The target is a uracil-DNA glycosylase family protein from Sphingomonadales, possibly a single domain of it.

Target sequence: MPLGPRPIVQFSATSRIVVIGQAPGRITHHSGIPFDDKAGERLADWLGVDFDTLHDPARIAIVSMGFCYPGKASGGDKPPRPECAPRWHQAIWDELPEDRLTLLVGAYAQTAYLPQTRRWTMRERIERHAEFLPRFLPLPHPAWRSTLFMRDNPWFEAKVLPELRRLVSERL

Starting binder, an 83-residue minibinder: SERRKRRLLRELRRLAAAVEAEIDVSIEVEPLPDGRYRIVMRGPEGVTGIMDFTLEGAVKFFAGFLEYIRAVRAAARRSAAAR

Structure prediction before any mutation:
Amino acid sequence: MPLGPRPIVQFSATSRIVVIGQAPGRITHHSGIPFDDKAGERLADWLGVDFDTLHDPARIAIVSMGFCYPGKASGGDKPPRPECAPRWHQAIWDELPEDRLTLLVGAYAQTAYLPQTRRWTMRERIERHAEFLPRFLPLPHPAWRSTLFMRDNPWFEAKVLPELRRLVSERL
Amino acid sequence: SERRKRRLLRELRRLAAAVEAEIDVSIEVEPLPDGRYRIVMRGPEGVTGIMDFTLEGAVKFFAGFLEYIRAVRAAARRSAAAR
């Protein structure tokens, strides 16, 4: 049986902004280019950058949660595990500037890197994002579900996005 | 040193070949002017990775990545055999 989706990853030694995505969806993974669809356009807009900047490894690193193939519950087959992603991610972090800002896109990335919040909803993590700065900032996935999230949580666009754009611009 | 560099390059190429044998990707390694190495991974649908590593970092990454791939495949084989 072939392994699940291949990792999507880009970075260089100068990337001070890191986007960690949850396990790639079928659409994003099929393209082979990180965030190259409407989700990528929305993410670029949230960050206040153009599409070319989003995909420039010298400016922005993109690291997927990778091959965390869903296993069965208990006894051998389990959902994707946080430790799978961080294990091979560490060599990447060792190459990046220490003053990087890491954007945790989606609940899977958030529970992997903010395990103390595993019982929180994604809304709670994002609303309380200041508690994780300057290292991390949780975001909803910029796909179709984010439209509903933004409609239901107008403070995201009014308060979180302006701060995100400022933090990103300081690190470009 | 050049001796250490050559040893690490041999190890990197060995690890990359092992990854290519386990999954459907090709891995290209290109030296960069600053002494780092650009590693491009290509899957069936195009480029799936562009990574600029120190030589030591690349070896660490692929060693960990290969170990991960093998663990996932071993678990999948056990599940299939248990049927």
């Amino acid at each position: 049986m072939p392994l699940g989706p291949r990792p999507i990853v880009q970075f260089s030694a100068t990337s001070r902004i890191v986007v960690i995505g949850q396990a790639p969806g079928r659409i994003t993974h099929h393209s082979g280019i990180p965030f190259d669809d409407k989700a990528g356009e929305r993410l670029a807009d949230w960050l206040g950058v153009d599409f070319d900047t989003l995909h420039d490894p010298a400016r922005i690193a993109i690291v997927s949660m990778g091959f965390c193939y869903p296993g069965k519950a208990s006894g051998g087959d389990k959902p994707p595990r946080p430790e799978c992603a961080p294990r091979w991610h560490q060599a990447i972090w060792d190459e990046l500037p220490e003053d990087r800002l890491t954007l945790l896109v989606g609940a899977y990335a958030q529970t992997a890197y903010l395990p103390q919040t595993r019982r929180w909803t994604m809304r709670e993590r994002i609303e309380r994002h200041a508690e994780f700065l300057p290292r991390f900032l949780p975001l909803p996935h910029p796909a179709w579900r984010s439209t509903l999230f933004m409609r239901d949580n107008p403070w995201f666009e009014a308060k979180v996005l302006p701060e995100l754009r400022r933090l990103v611009s300081e690190r470009l | 040193s050049e001796r250490r560099k050559r040893r690490l390059l041999r190890e990197l190429r060995r690890l990359a070949a092992a990854v290519e044998a386990e999954i459907d990707v090709s891995i290209e390694v290109e030296p960069l002017p600053d002494g780092r190495y650009r590693i491009v991974m290509r899957g069936p649908e195009g480029v799936t990775g562009i990574m600029d590593f120190t030589l030591e970092g690349a070896v660490k990454f692929f060693a960990g990545f290969l170990e991960y791939i093998r663990a996932v495949r071993a678990a999948a084989r056990r599940s299939a055999a248990a049927r």

All structures and outcomes here come from computation, and none from measurement.

The binder's third strand pairs with a target strand, with T48, I50 and D52 making backbone hydrogen bonds to target V9 and F11. Binder F53 rests against target F11, A91 and I92, while binder R36 and T54 engage target E95. The second helix lays F61, F65 and Y68 against target W88. Every replacement is in the binder, and each mutant is compared with the reference, the best design so far.

Q: Would T48→N + I50→M + G64→A be a stronger or a weaker candidate for binding the target?

A: Stronger, by prediction, and it becomes the reference. On the third strand, N48 and M50 preserve the backbone pairing, and N48 also touches target R6. In the second helix, A64 reaches target W88, which glycine did not. Alanine may fill a small gap and steady the helix, though no replacement is tested alone.

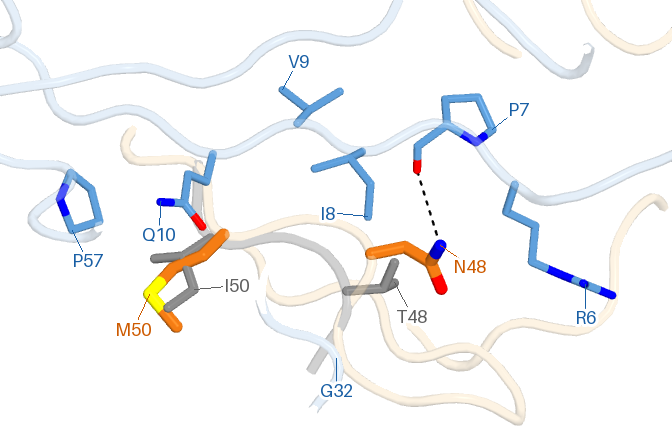
T48→N and I50→M near target R6, P7 and V9, with old side chains gray, new ones orange and target residues blue. Here and below, any dashes link polar atoms that lie close in one sampled model; some don't hold up in repeat predictions, and the text doesn't count them.

Q: Would F53→L + G57→R make the binder better?

A: Probably not; predicted binding is far worse. On the third strand, L53 keeps target F11 but lets go of target I92 and E95. Helix residue R57 forms a salt bridge with target E95, but the binder shifts, and its R36 and T54 lose bonds to that glutamate. Leucine may be too small here, or arginine may displace its neighbours.

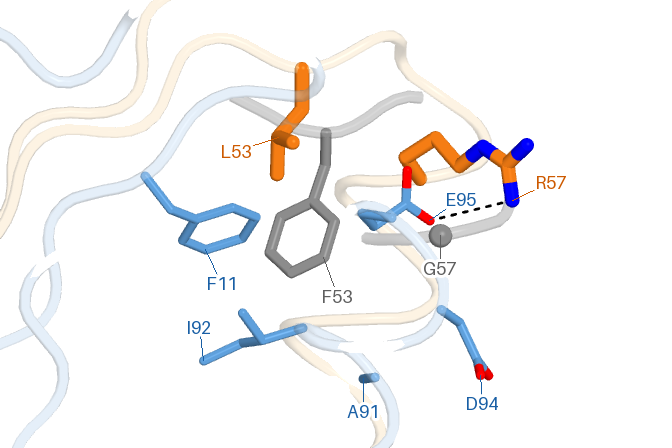
F53→L and G57→R near target F11, I92 and E95.

Q: How does binding shift, if at all, with D52→R + A64→I?

A: The prediction shifts downward. R52 still touches target S12 but loses the backbone pairing with target F11. The branched I64 meets target R87 as well as W88. The extra contact may not repay a frayed strand pairing, or may itself reflect crowding.

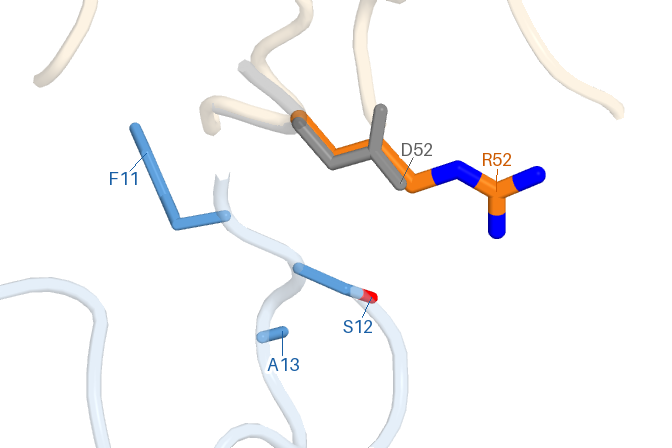
D52→R near target F11, S12 and A13.

Q: Does T54→V + A80→T affect how the binder binds?

A: It seems to: computed binding weakens greatly. Valine resembles threonine in shape but lacks the hydroxyl, and loop residue V54 holds target E95 by its backbone alone, without the side-chain hydrogen bond or packing. Position 80 only grazes target M1 before and after, so the lost hydroxyl is the likelier cause.

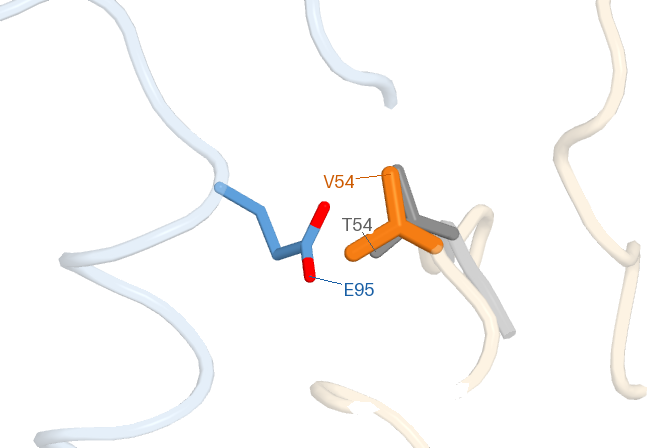
T54→V beside target E95.

Q: If the reference acquires E45→T + F61→Y + Y68→F, which way would binding move?

A: Sharply downward, in the prediction. Loop residue T45 loses its hold on target H29. In the helix, Y61 keeps target W88 and I92 and adds A91, while F68 keeps target F67 and W88 but loses G66. Placing a hydroxyl in a nonpolar patch at 61 could be costly, but these modest contact changes do not explain so large a drop.

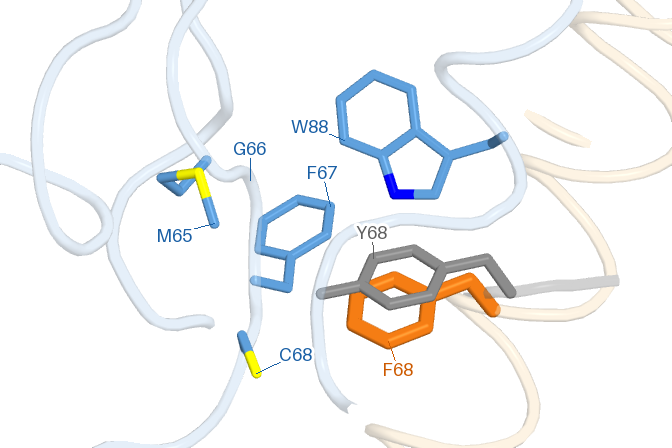
Y68→F near target G66, F67 and W88.

Q: Would D24→Y + T54→Q be a stronger or a weaker candidate?

A: Weaker, the model suggests. Loop residue Y24 trades a backbone hydrogen bond to target R6 for contact with target L3. Q54 retains packing and the backbone bond to target E95, but not the side-chain bond. Glutamine is polar, yet perhaps too long to stand in for threonine.

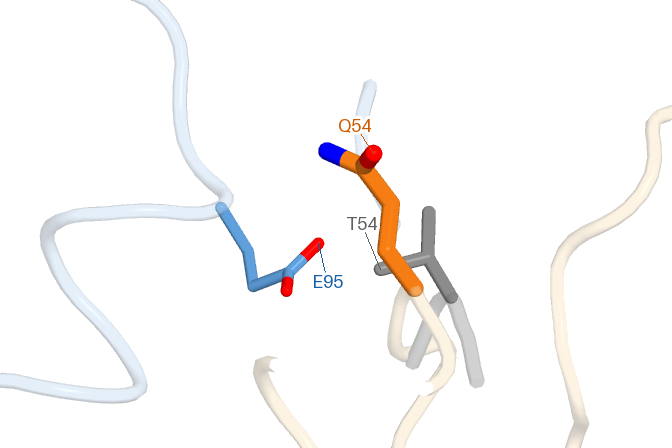
T54→Q beside target E95.

Q: Would I23→L + D24→S improve the binder?

A: Probably not; predicted binding looks unchanged, and the reference stays. In the first helix, L23 lies against target F67 as isoleucine did. It picks up a backbone hydrogen bond to target R6 as S24 gives one up, so the changes may cancel.

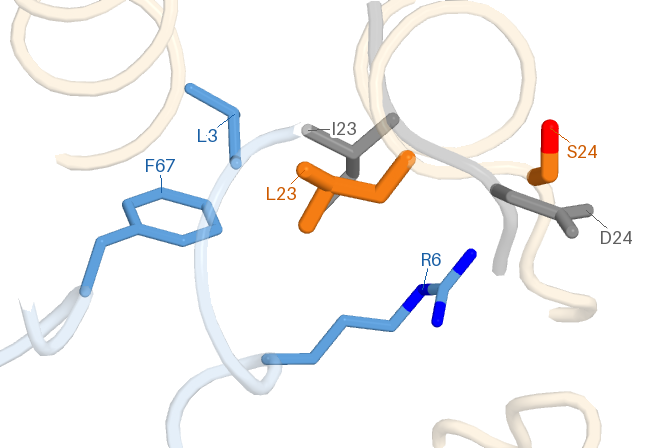
I23→L and D24→S near target L3, R6 and F67.

Q: How does binding shift with Y68→E + A71→E?

A: It is predicted to shift upward, and this mutant becomes the reference. Both positions are in the second helix. E68 keeps the tyrosine's contact with target F67 and W88, reaches target C84, and forms salt bridges with target R81 and R87. E71 pairs with the same arginines, where alanine had no lasting contact. Matching this positive patch with negative charge plausibly explains the gain, though the glutamates' shares cannot be separated.

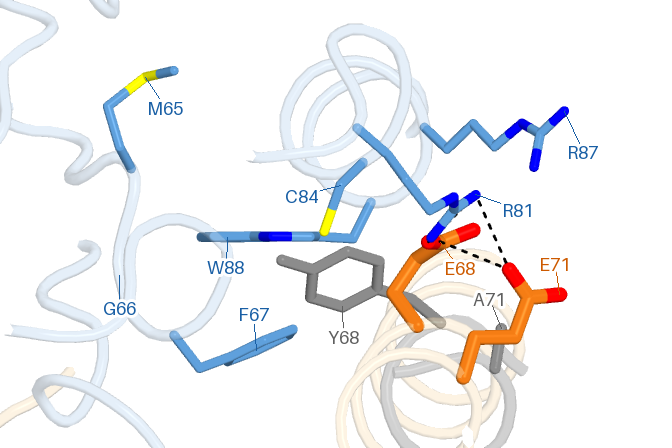
Y68→E and A71→E near target F67, R81, C84, R87 and W88.

Q: Does I23→V + E45→I + M50→F affect binding?

A: Not appreciably, by prediction. V23 loses its backbone bond to target R6, while I45 settles against target H29 and H30. F50 preserves the strand pairing and adds contact with target Q10 and P57. The new packing may be offset by lost polar contacts, including the salt bridge from binder E68 to target R81.

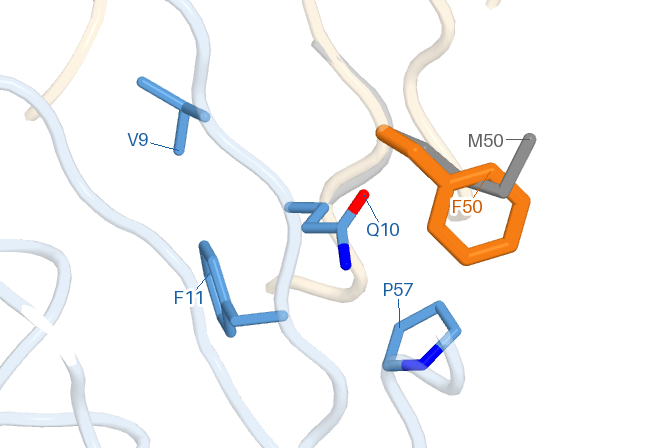
M50→F near target V9, Q10, F11 and P57.

Q: If the reference acquires M51→R + K60→L + E71→R, where would binding go?

A: Far downward, most likely; the model finds no reliable way to seat the binder. In the reference, strand residue M51 covers target V9 and F11, while helix residues K60 and E71 pair with target D94 and with target R81 and R87, respectively. The mutant would put charge in a hydrophobic patch, remove the lysine's salt bridge and set arginine against arginines. Any of these could contribute.

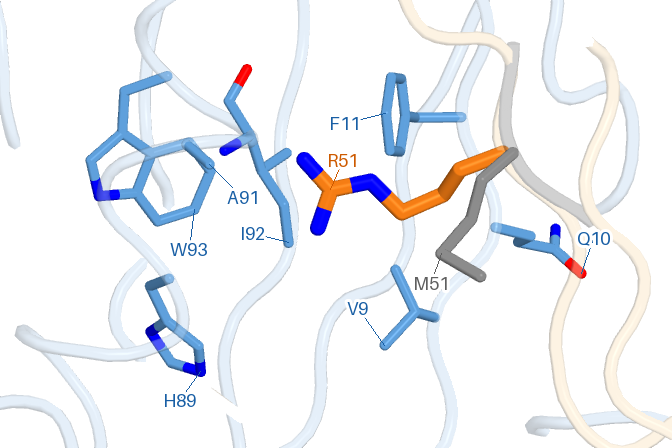
M51→R near target V9, F11 and I92, with the mutant overlaid on the reference's pose.

Q: Would R36→E + T54→S + A75→N be a stronger or a weaker candidate?

A: Weaker, as computed. On the second strand, E36 replaces a salt bridge to target E95 with a nearby like charge. S54 keeps the hydrogen bonding to that glutamate but loses threonine's packing, and position 75 stays clear of the target. Repulsion and the missing methyl group are both plausible causes.

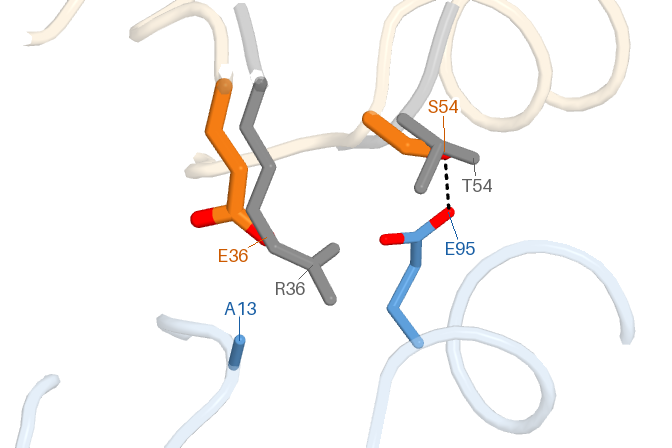
R36→E and T54→S near target A13 and E95.

Q: Would N48→Y + A64→R + V72→M make the binder better?

A: Probably not; it is predicted to be much worse. Y48 still pairs with target V9 and touches target R6, but loses the hydrogen bond to the backbone of target P7. R64 brings positive charge close to target R87. Helix residue M72 meets target L3 and F67 just as valine did, so suspicion falls mainly on the other two.

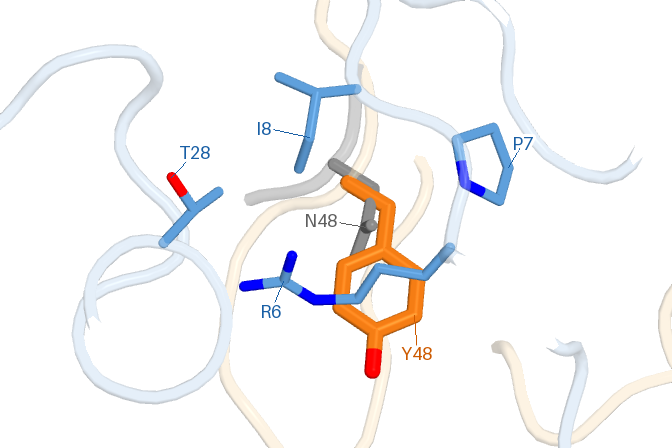
N48→Y near target R6, P7 and I8.

Q: How does binding shift with E22→K + I23→L + R73→E?

A: The prediction holds about level. Position 22, in the first helix, has no stable target contact either way, and L23 keeps the backbone bond to target R6. In the second helix, E73 gives up arginine's contacts with target M1 and L3, suggesting that these matter little.

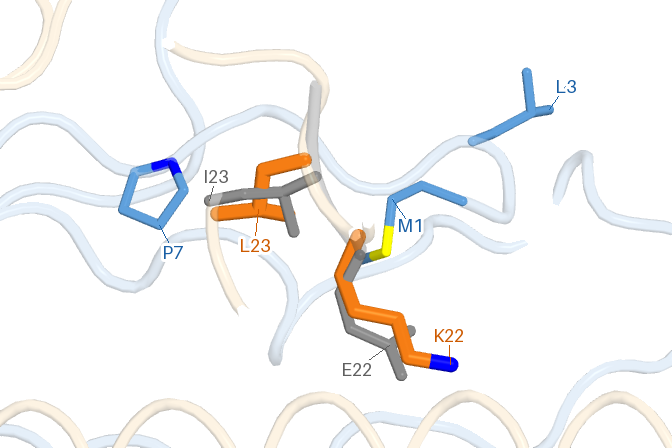
I23→L and E22→K, shown with target M1, L3 and P7.

Q: Does R36→Y + F65→N + E71→N affect binding?

A: It seems to: modelled binding weakens markedly. Y36 still touches target A13 but cannot form the salt bridge to target E95. The small, polar N65 keeps target F67 but leaves target P7 and W88, and neutral N71 only brushes target R81 and R87. Charge pairing and aromatic packing go together, so their costs cannot be told apart.

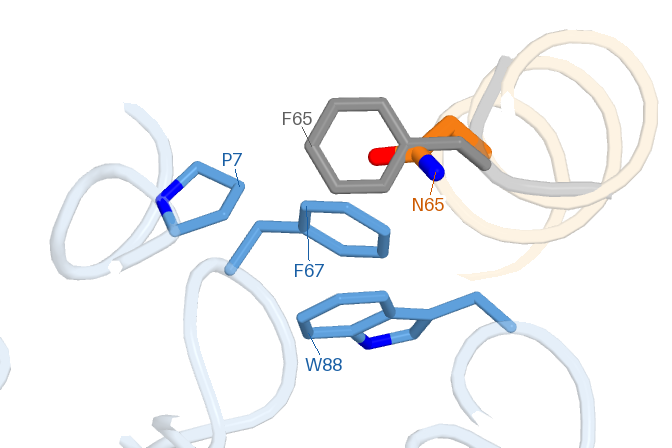
F65→N near target P7, F67 and W88.

Q: If the reference acquires M51→A + R73→W + R77→A, which way would binding move?

A: Steeply downward, the model predicts. A51 keeps target F11 but no longer reaches target V9. The binder shifts, and its N48 loses hydrogen bonds to target P7 and V9. W73 loses target M1 and L3, and helix residue A77 loses a glancing contact with target M1. Since R73's contacts looked dispensable earlier, a cavity at 51 is the likelier cause, though tryptophan's bulk may contribute.

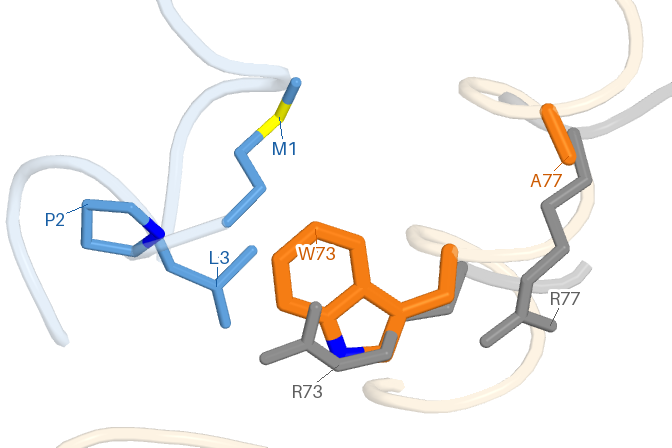
R73→W and R77→A near target M1, P2 and L3.

The best design carries T48→N + I50→M + G64→A + Y68→E + A71→E. It has a confidently modelled interface and is predicted to bind far better than the start.

Its sequence: SERRKRRLLRELRRLAAAVEAEIDVSIEVEPLPDGRYRIVMRGPEGVNGMMDFTLEGAVKFFAAFLEEIREVRAAARRSAAAR

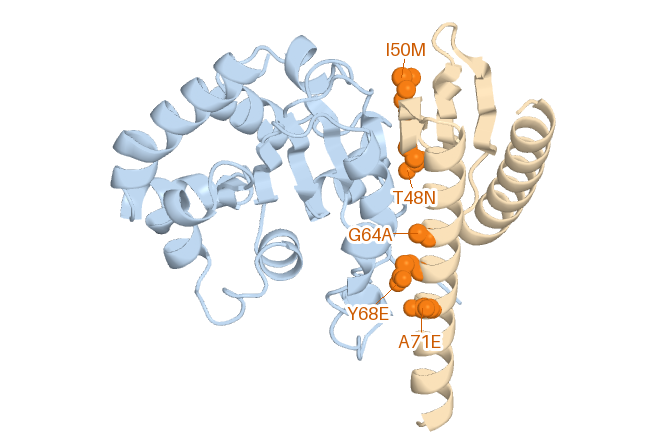
The whole final complex, with the target pale blue, the binder pale orange and side chains that differ from the start as orange spheres.

The predictions favor a binder whose residues 48, 50 and 52 pair through their backbones with target V9 and F11. Around this strand they favor sizeable hydrophobic side chains, namely binder M51, F53, F61 and F65, covering target V9, F11, W88 and I92, with a small alanine at binder 64. They also favor matched charges: binder E68 and E71 facing target R81 and R87, and binder R36 and the hydroxyl-bearing T54 at target E95. Binder positions 22 and 23 appear tolerant, and 50 accepts several hydrophobic residues.

Since replacements come in groups, the warnings for single positions are inferences. The predictions argue against shrinking binder 51, 53 or 65, burying charge at 51, enlarging 64, replacing T54, and placing like charges beside target R87 or E95.